The target is bacterial dihydrofolate reductase: MSEIVLVVAIADNGVIGRRGAIPWHISEDLKRFKALTLGHTIVMGRKTWDSLPKKPLPGRVNVVVTRQTDWQAEGAITASSLGKATAGTSGTVMVIGGAEIYERALPLASRIELTEVHKAFDGDARFELDRTGWHETAREDHVTPDGLRYSYVTLTR

The starting binder is a nanobody, numbered sequentially along its chain: EVQLVESGGGLVQPGRSLTLSCAASGFTSSIQLMGWYRQAPGKQRELVAAILGDGPNYADSVKGRFTISRDNAKNSIYLQMNSLRPEDTALYYCAAYVVRTEKEYWGQGTQVTVSS

Structure prediction before any mutation:
């Protein structure tokens, strides 16, 4: 059975996105995202795919979950459900969004690689993460050059 | 010189099988991800199958018909394509990604045509 890991950045008010994009810019978090996901299968919804600045993300098996049967994505695997996206994979599956995909994956996940963005942001995509039953096994506190505080947090169960 | 060389394409009838091979040479670092992509006329290039060190991944359209395998001793990957359909007609590319150097490599492609 594959390990399912959520990779997600969440603002103080639960925002994860605005108009299909991340409302903050933290270059070190982008580097961390790359380091976490390289060499793995990444699973995302169509809206998240559309938002990627470069697609497919190189060095990763890109899987897009969509019910649209005639939709194609250059360089990605299309799957009709999260269950199909993770079937037949024996390794780690990194779930990278959006909100609907995170919600469906959370009950199946064993680890969350969370970026806490310590500021409230305006946004139209949210993910409420209930940490009940999760154990914080790592935390690193950081600040951007312009003063935005953020933390990398590993949650396991 | 780093190279990926595909072979095994051709013209086949529907329902038949083909095996594609991709030989990798000139790599000085381990290859973490190898895969097969295809591009049909007028379509975007799509990932067909990929193999990580931990197992294979397949497009839904080929599951149960195609099998990817890797021979580490020969530094090669294979795509066994069974029950071929006209929709499988495409130029098939081998690709490799080396995590250590962050380099992506592509072959020139091998044509598969499924036609009566």
């Amino acid at each position: 059975m594959s390990e399912i890991v959520l990779v997600v950045a969440i603002a103080d008010n639960g925002v994860i996105g605005r108009r299909g994009a991340i409302p903050w810019h933290i270059s070190e978090d982008l580097k961390r995202f790359k380091a976490l996901t390289l060499g793995h299968t990444i699973v995302m919804g169509r809206k998240t795919w559309d938002s990627l600045p470069k697609k497919p993300l190189p060095g990763r098996v890109n899987v897009v979950v969509t019910r649209q049967t005639d939709w194609q994505a250059e360089g990605a695997i299309t799957a009709s459900s999260l269950g199909k996206a993770t079937a037949g994979t024996s390794g780690t599956v990194m779930v990278i969004g959006g909100a609907e995909i995170y919600e469906r994956a959370l009950p199946l996940a064993s680890r969350i690689e969370l970026t806490e963005v310590h500021k409230a942001f305006d946004g139209d995509a949210r993910f409420e993460l209930d940490r009940t039953g999760w154990h914080e096994t790592a935390r690193e506190d950081h600040v951007t050059p312009d003063g935005l505080r953020y933390s990398y947090v590993t949650l396991t169960r | 010189e780093v190279q990926l060389v595909e072979s095994g394409g051709g013209l086949v009838q529907p329902g038949r099988s083909l095996t594609l091979s991709c030989a990798a040479s000139g790599f000085t670092s381990s290859i973490q991800l190898m895969g097969w992509y295809r591009q049909a006329p007028g379509k975007q290039r799509e990932l067909v199958a990929a193999i990580l060190g931990d197992g294979p991944n397949y497009a839904d359209s080929v599951k149960g018909r195609f099998t990817i395998s890797r021979d580490n001793a020969k530094n090669s990957i294979y795509l066994q394509m069974n029950s071929l359909r006209p929709e499988d007609t495409a130029l098939y590319y081998c690709a490799a990604y080396v995590v250590r150097t962050e380099k992506e490599y592509w072959g020139q492609g091998t044509q598969v045509t499924v036609s009566s």

All structures and binding outcomes here are computed predictions, not measurements.

## Variant 1: E102D

Glu102 in the binder's CDR3 forms a salt bridge with target Lys34. Engineered into the starting design, our first parent, E102D is predicted to loosen binding. No reliable pose emerges. Aspartate keeps the charge but is a methylene shorter, so it may struggle to reach the lysine.

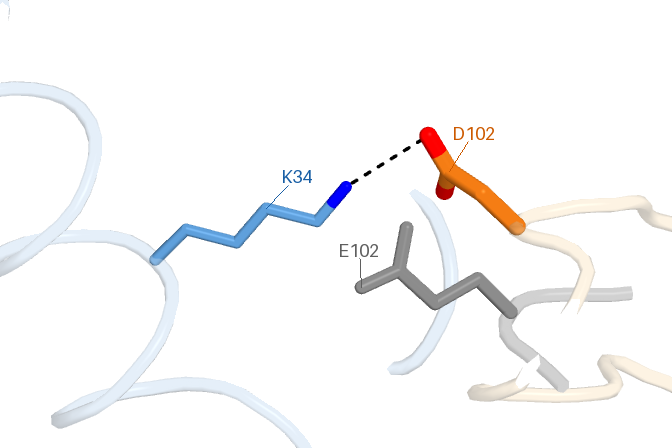
E102D near target Lys34, with the old side chain gray, the new one orange and the target blue. These views use one predicted model apiece and draw its polar contacts as dashes; only those that persist from model to model count as bonds in the text.

## Variant 2: D54L

Asp54 in CDR2 rests against target Gly91 and hydrogen-bonds through its backbone to target Ser90. With D54L included, the binder is expected to underperform the parent. The complex cannot be modelled with confidence; perhaps a greasy side chain suits this polar loop poorly.

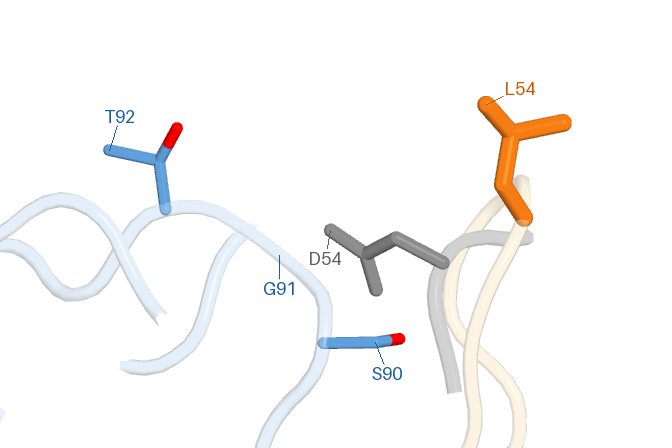
D54L beside target Ser90, Gly91 and Thr92.

## Variant 3: L33E

Leu33 in CDR1 lies against target Gly59 and Arg60. The L33E variant is predicted to bind far less tightly than the parent. It has no dependable pose, but the cost of burying a carboxylate could outweigh any attraction to the arginine.

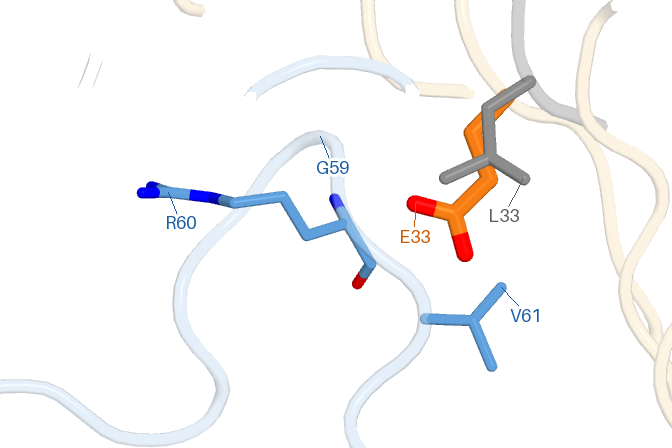
L33E with target Gly59, Arg60 and Val61.

## Variant 4: Q32L

Gln32 in CDR1 makes no consistent contact with the target. The Q32L mutation tightens predicted binding, and this variant becomes the parent. Leu32 settles against target Leu38 and Gly39, probably adding enough nonpolar contact to outweigh a lost hydrogen bond between binder Lys63 and the target's Lys84 backbone.

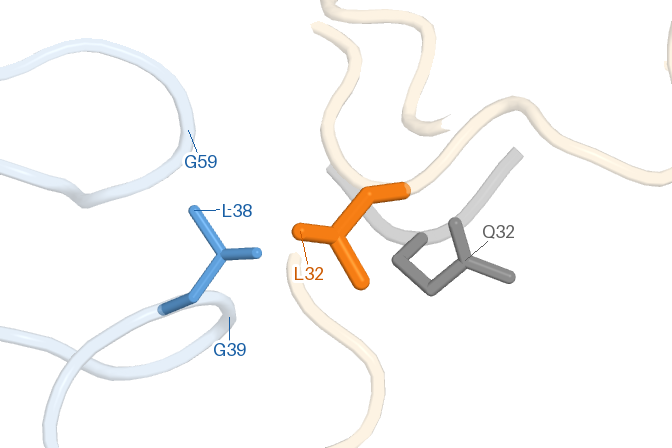
Q32L near target Leu38, Gly39 and Gly59.

## Variant 5: D54F

In this parent, binder Asp54 contacts target Ser90 and Gly91 and also hydrogen-bonds to the Thr92 backbone. As long as it carries D54F, the binder is expected to trail the parent. Phe54 keeps the Ser90 and Gly91 contacts but loses the Thr92 bond. As with leucine, hydrophobic bulk seems unwelcome here.

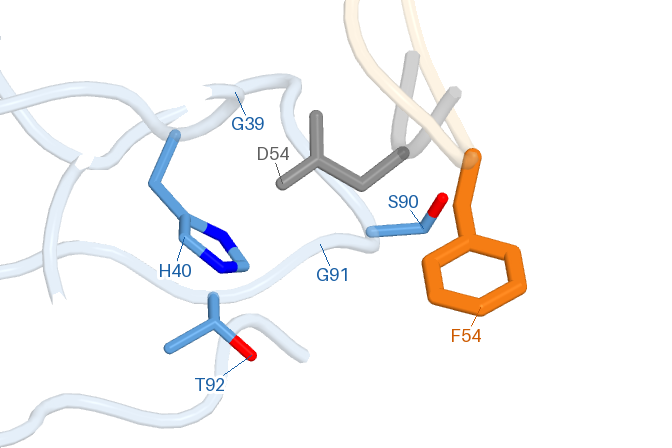
D54F among target Gly39, His40, Ser90, Gly91 and Thr92.

## Variant 6: D54N

D54N gives the same binder residue, beside target Ser90 to Thr92, a neutral amide. The variant should bind about as well as the parent, by prediction, and is not carried forward. Asn54 retains only the backbone bond to Ser90, suggesting that neither the charge nor the Thr92 bond is essential.

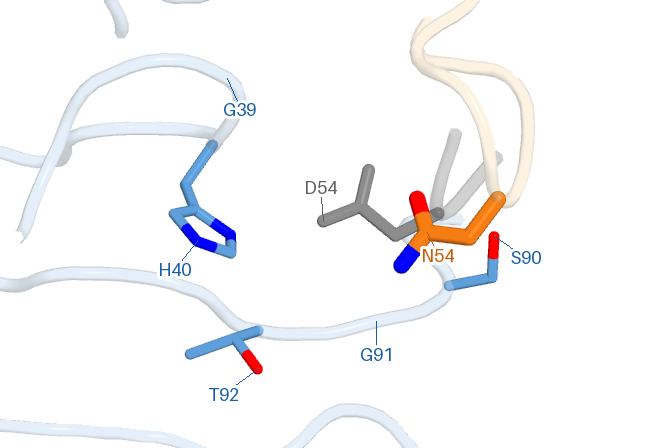
D54N with target Gly39, His40 and Ser90 through Thr92.

## Variant 7: L52Q

Leu52 in CDR2 touches target Gly39, His40 and Val61. Built into the parent, L52Q roughly preserves modelled binding, so leucine stays. Gln52 keeps the His40 contact and hydrogen-bonds to target Thr41, while binder Leu33 picks up Val61. The gains plausibly balance the lost packing.

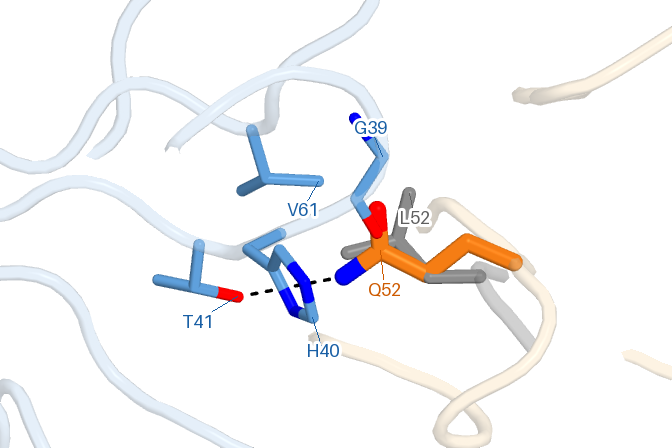
L52Q beside target Gly39, His40, Thr41 and Val61.

## Variant 8: L33H

L33H replaces the binder leucine that covers target Gly59 and Arg60. With this mutation, the binder is predicted to underperform the parent. Its placement is uncertain, but the histidine and glutamate results together suggest that this spot prefers an aliphatic side chain to a polar one.

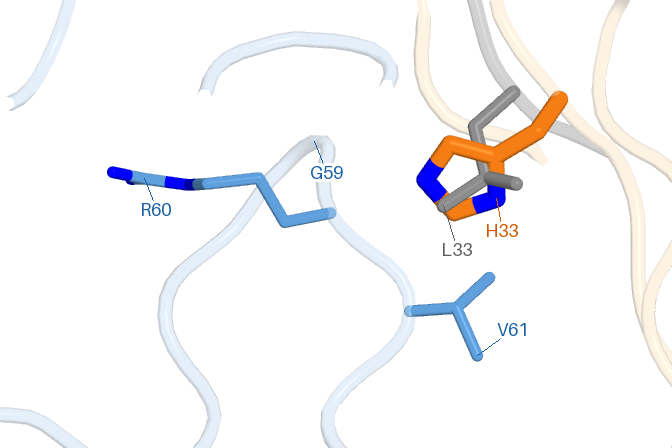
L33H near target Gly59, Arg60 and Val61.

## Variant 9: D54G

D54G removes the side chain of binder Asp54, which sits along target Ser90 to Thr92. This variant is expected to bind about as well as the parent, which keeps its aspartate. Gly54 holds the Ser90 bond and adds a main-chain bond to the target's Gly91 backbone, while binder Leu33 loses target Arg60. Position 54 apparently accepts small or polar residues more readily than large hydrophobic ones.

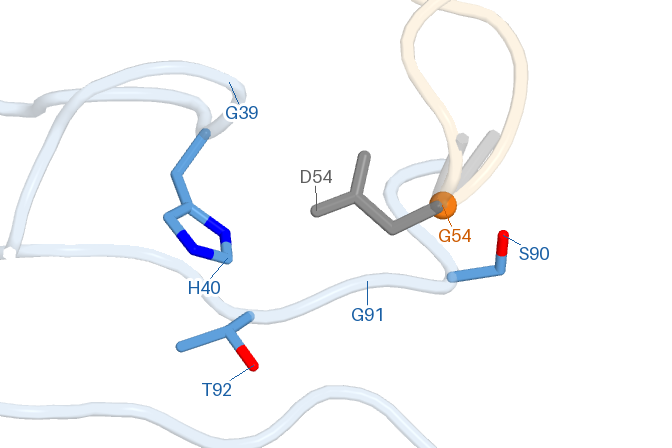
D54G alongside target Gly39, His40 and Ser90 through Thr92.

## Variant 10: P56T

Pro56 in CDR2 has no lasting contact with the target. Introducing P56T tightens computed binding, and the mutation is kept. The Thr56 backbone hydrogen-bonds to target Thr89 and Ser90, including the Ser90 main chain. Proline lacks an amide hydrogen and restricts the backbone, so replacing it may let the loops pair.

Elsewhere, binder Arg45 and Asp54 gain hydrogen bonds to target Glu74 and Thr92, respectively. Binder Leu47 reaches target Val61, while binder Leu52 leaves target Gly39.

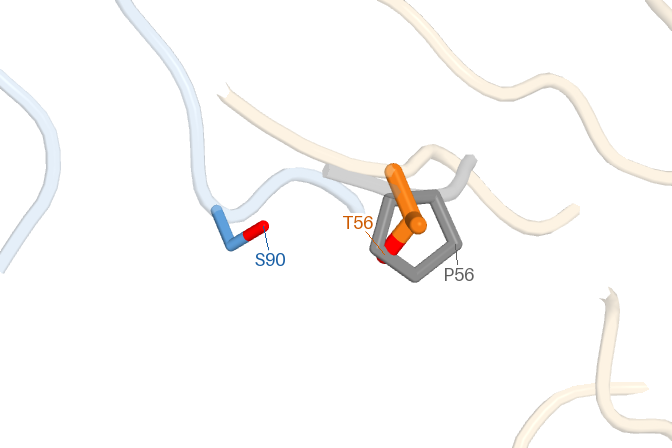
P56T next to target Ser90.

## Variant 11: A50W

Ala50 in CDR2 only grazes target Val61. With A50W included, the binder is predicted to fall far behind the parent. No trustworthy pose results, and the likeliest explanation is that the indole ring needs more room than the target's strands leave.

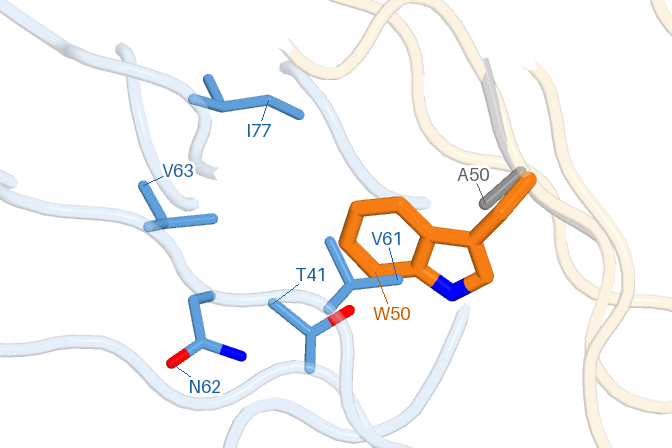
A50W laid onto the parent's pose, with target Thr41, Val61, Asn62, Val63 and Ile77.

## Variant 12: G53T

Gly53 in CDR2 does not steadily engage the target. The G53T variant is expected to bind more tightly than the parent, and replaces it. Thr53 leans on target His40 and hydrogen-bonds to the target's Gly39 backbone through both its main chain and its hydroxyl. Threonine may also stiffen the loop, and these gains seem to outweigh binder Arg45 losing its bonds to target Glu74 and Gly75.

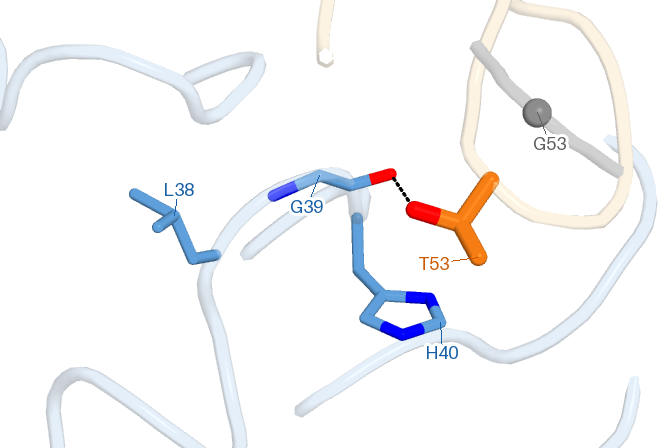
G53T with target Leu38, Gly39 and His40.

## Variant 13: N57Y

Asn57 in CDR2 hydrogen-bonds to target Thr41 and Thr89 and sits against Val61 and Thr89. Carrying N57Y, the binder is predicted to outbind the parent by a wide margin, and becomes the new parent. Tyr57 gives up those bonds and lies across target Val61, Ile77 and Gly88. Binder Leu47 loses Ile77 and binder Thr56 loses its Thr89 bond, but covering this hydrophobic patch with a ring is probably worth much more.

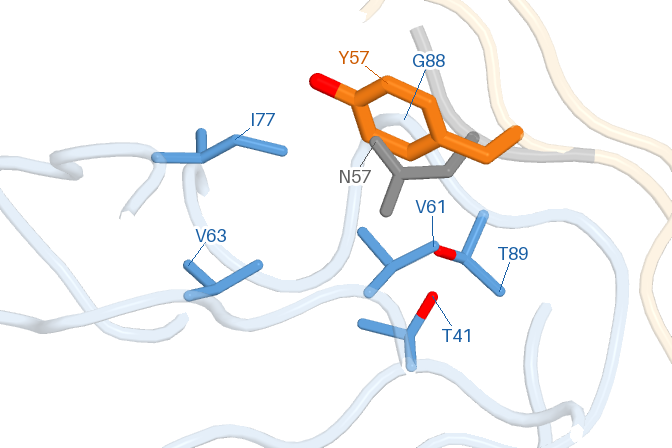
N57Y among target Thr41, Val61, Val63, Ile77, Gly88 and Thr89.

## Variant 14: Y58N

Tyr58 in CDR2 shares a backbone-to-backbone hydrogen bond with target Gly88. Engineered into the parent, Y58N leaves predicted binding about the same and is not adopted. Asn58 makes the same bond, so the side chain likely matters little.

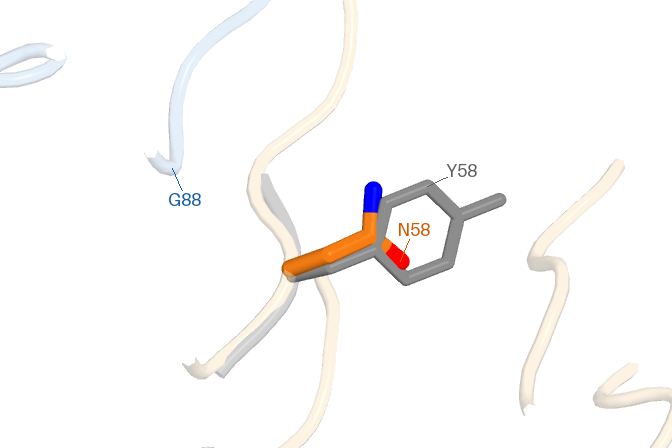
Y58N beside target Gly88.

## Variant 15: Y57A

Y57A strips away the binder ring that covers target Val61, Ile77 and Gly88. The variant is predicted to bind less tightly than the parent, so tyrosine stays. Ala57 reaches only Val61. Binder Gln44 regains contact with target Glu74, and binder Leu33 trades target Gly59 for Gly39, but neither shift appears to make up for the ring.

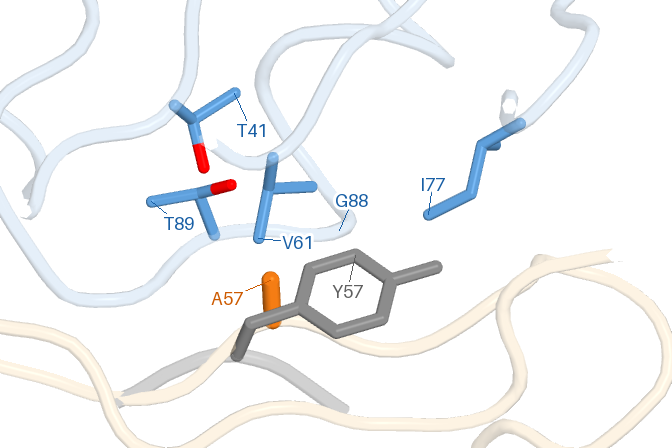
Y57A with target Thr41, Val61, Ile77, Gly88 and Thr89.

## What the target wants

The best design combines Q32L, G53T, P56T and N57Y. Its interface is confidently modelled, and its predicted binding is far better than that of the starting design.

Its sequence is: EVQLVESGGGLVQPGRSLTLSCAASGFTSSILLMGWYRQAPGKQRELVAAILTDGTYYADSVKGRFTISRDNAKNSIYLQMNSLRPEDTALYYCAAYVVRTEKEYWGQGTQVTVSS

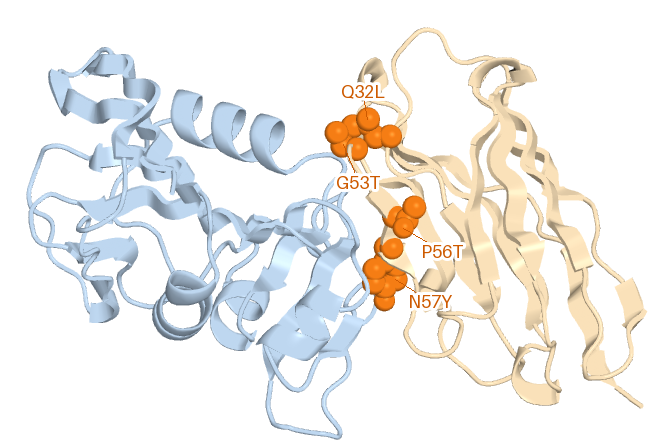
The final complex, with the target pale blue, the binder pale orange and the side chains that differ from the start as orange spheres.

The predictions favor nonpolar cover for the target's Val61 and Ile77, best supplied here by tyrosine at binder position 57. They also favor leucines at binder positions 32 and 33, lying over target Leu38, Gly39 and Gly59 to Val61. Binder Tyr97 adds contact with target Leu38, Pro58 and Gly59, though no variant tests it.

Along the target's loops, the models prefer hydrogen bonding: binder Thr53 pairs with target Gly39, and binder Thr56 with target Ser90. Binder position 54 does best small or polar, and position 102 favors glutamate opposite target Lys34. Binder positions 52 and 58 look more forgiving, accepting glutamine and asparagine, respectively.

In the binder, the predictions argue against polar or charged residues at 33, a bulky ring at 50, large hydrophobic residues at 54, and shortening the side chain at 57 or 102.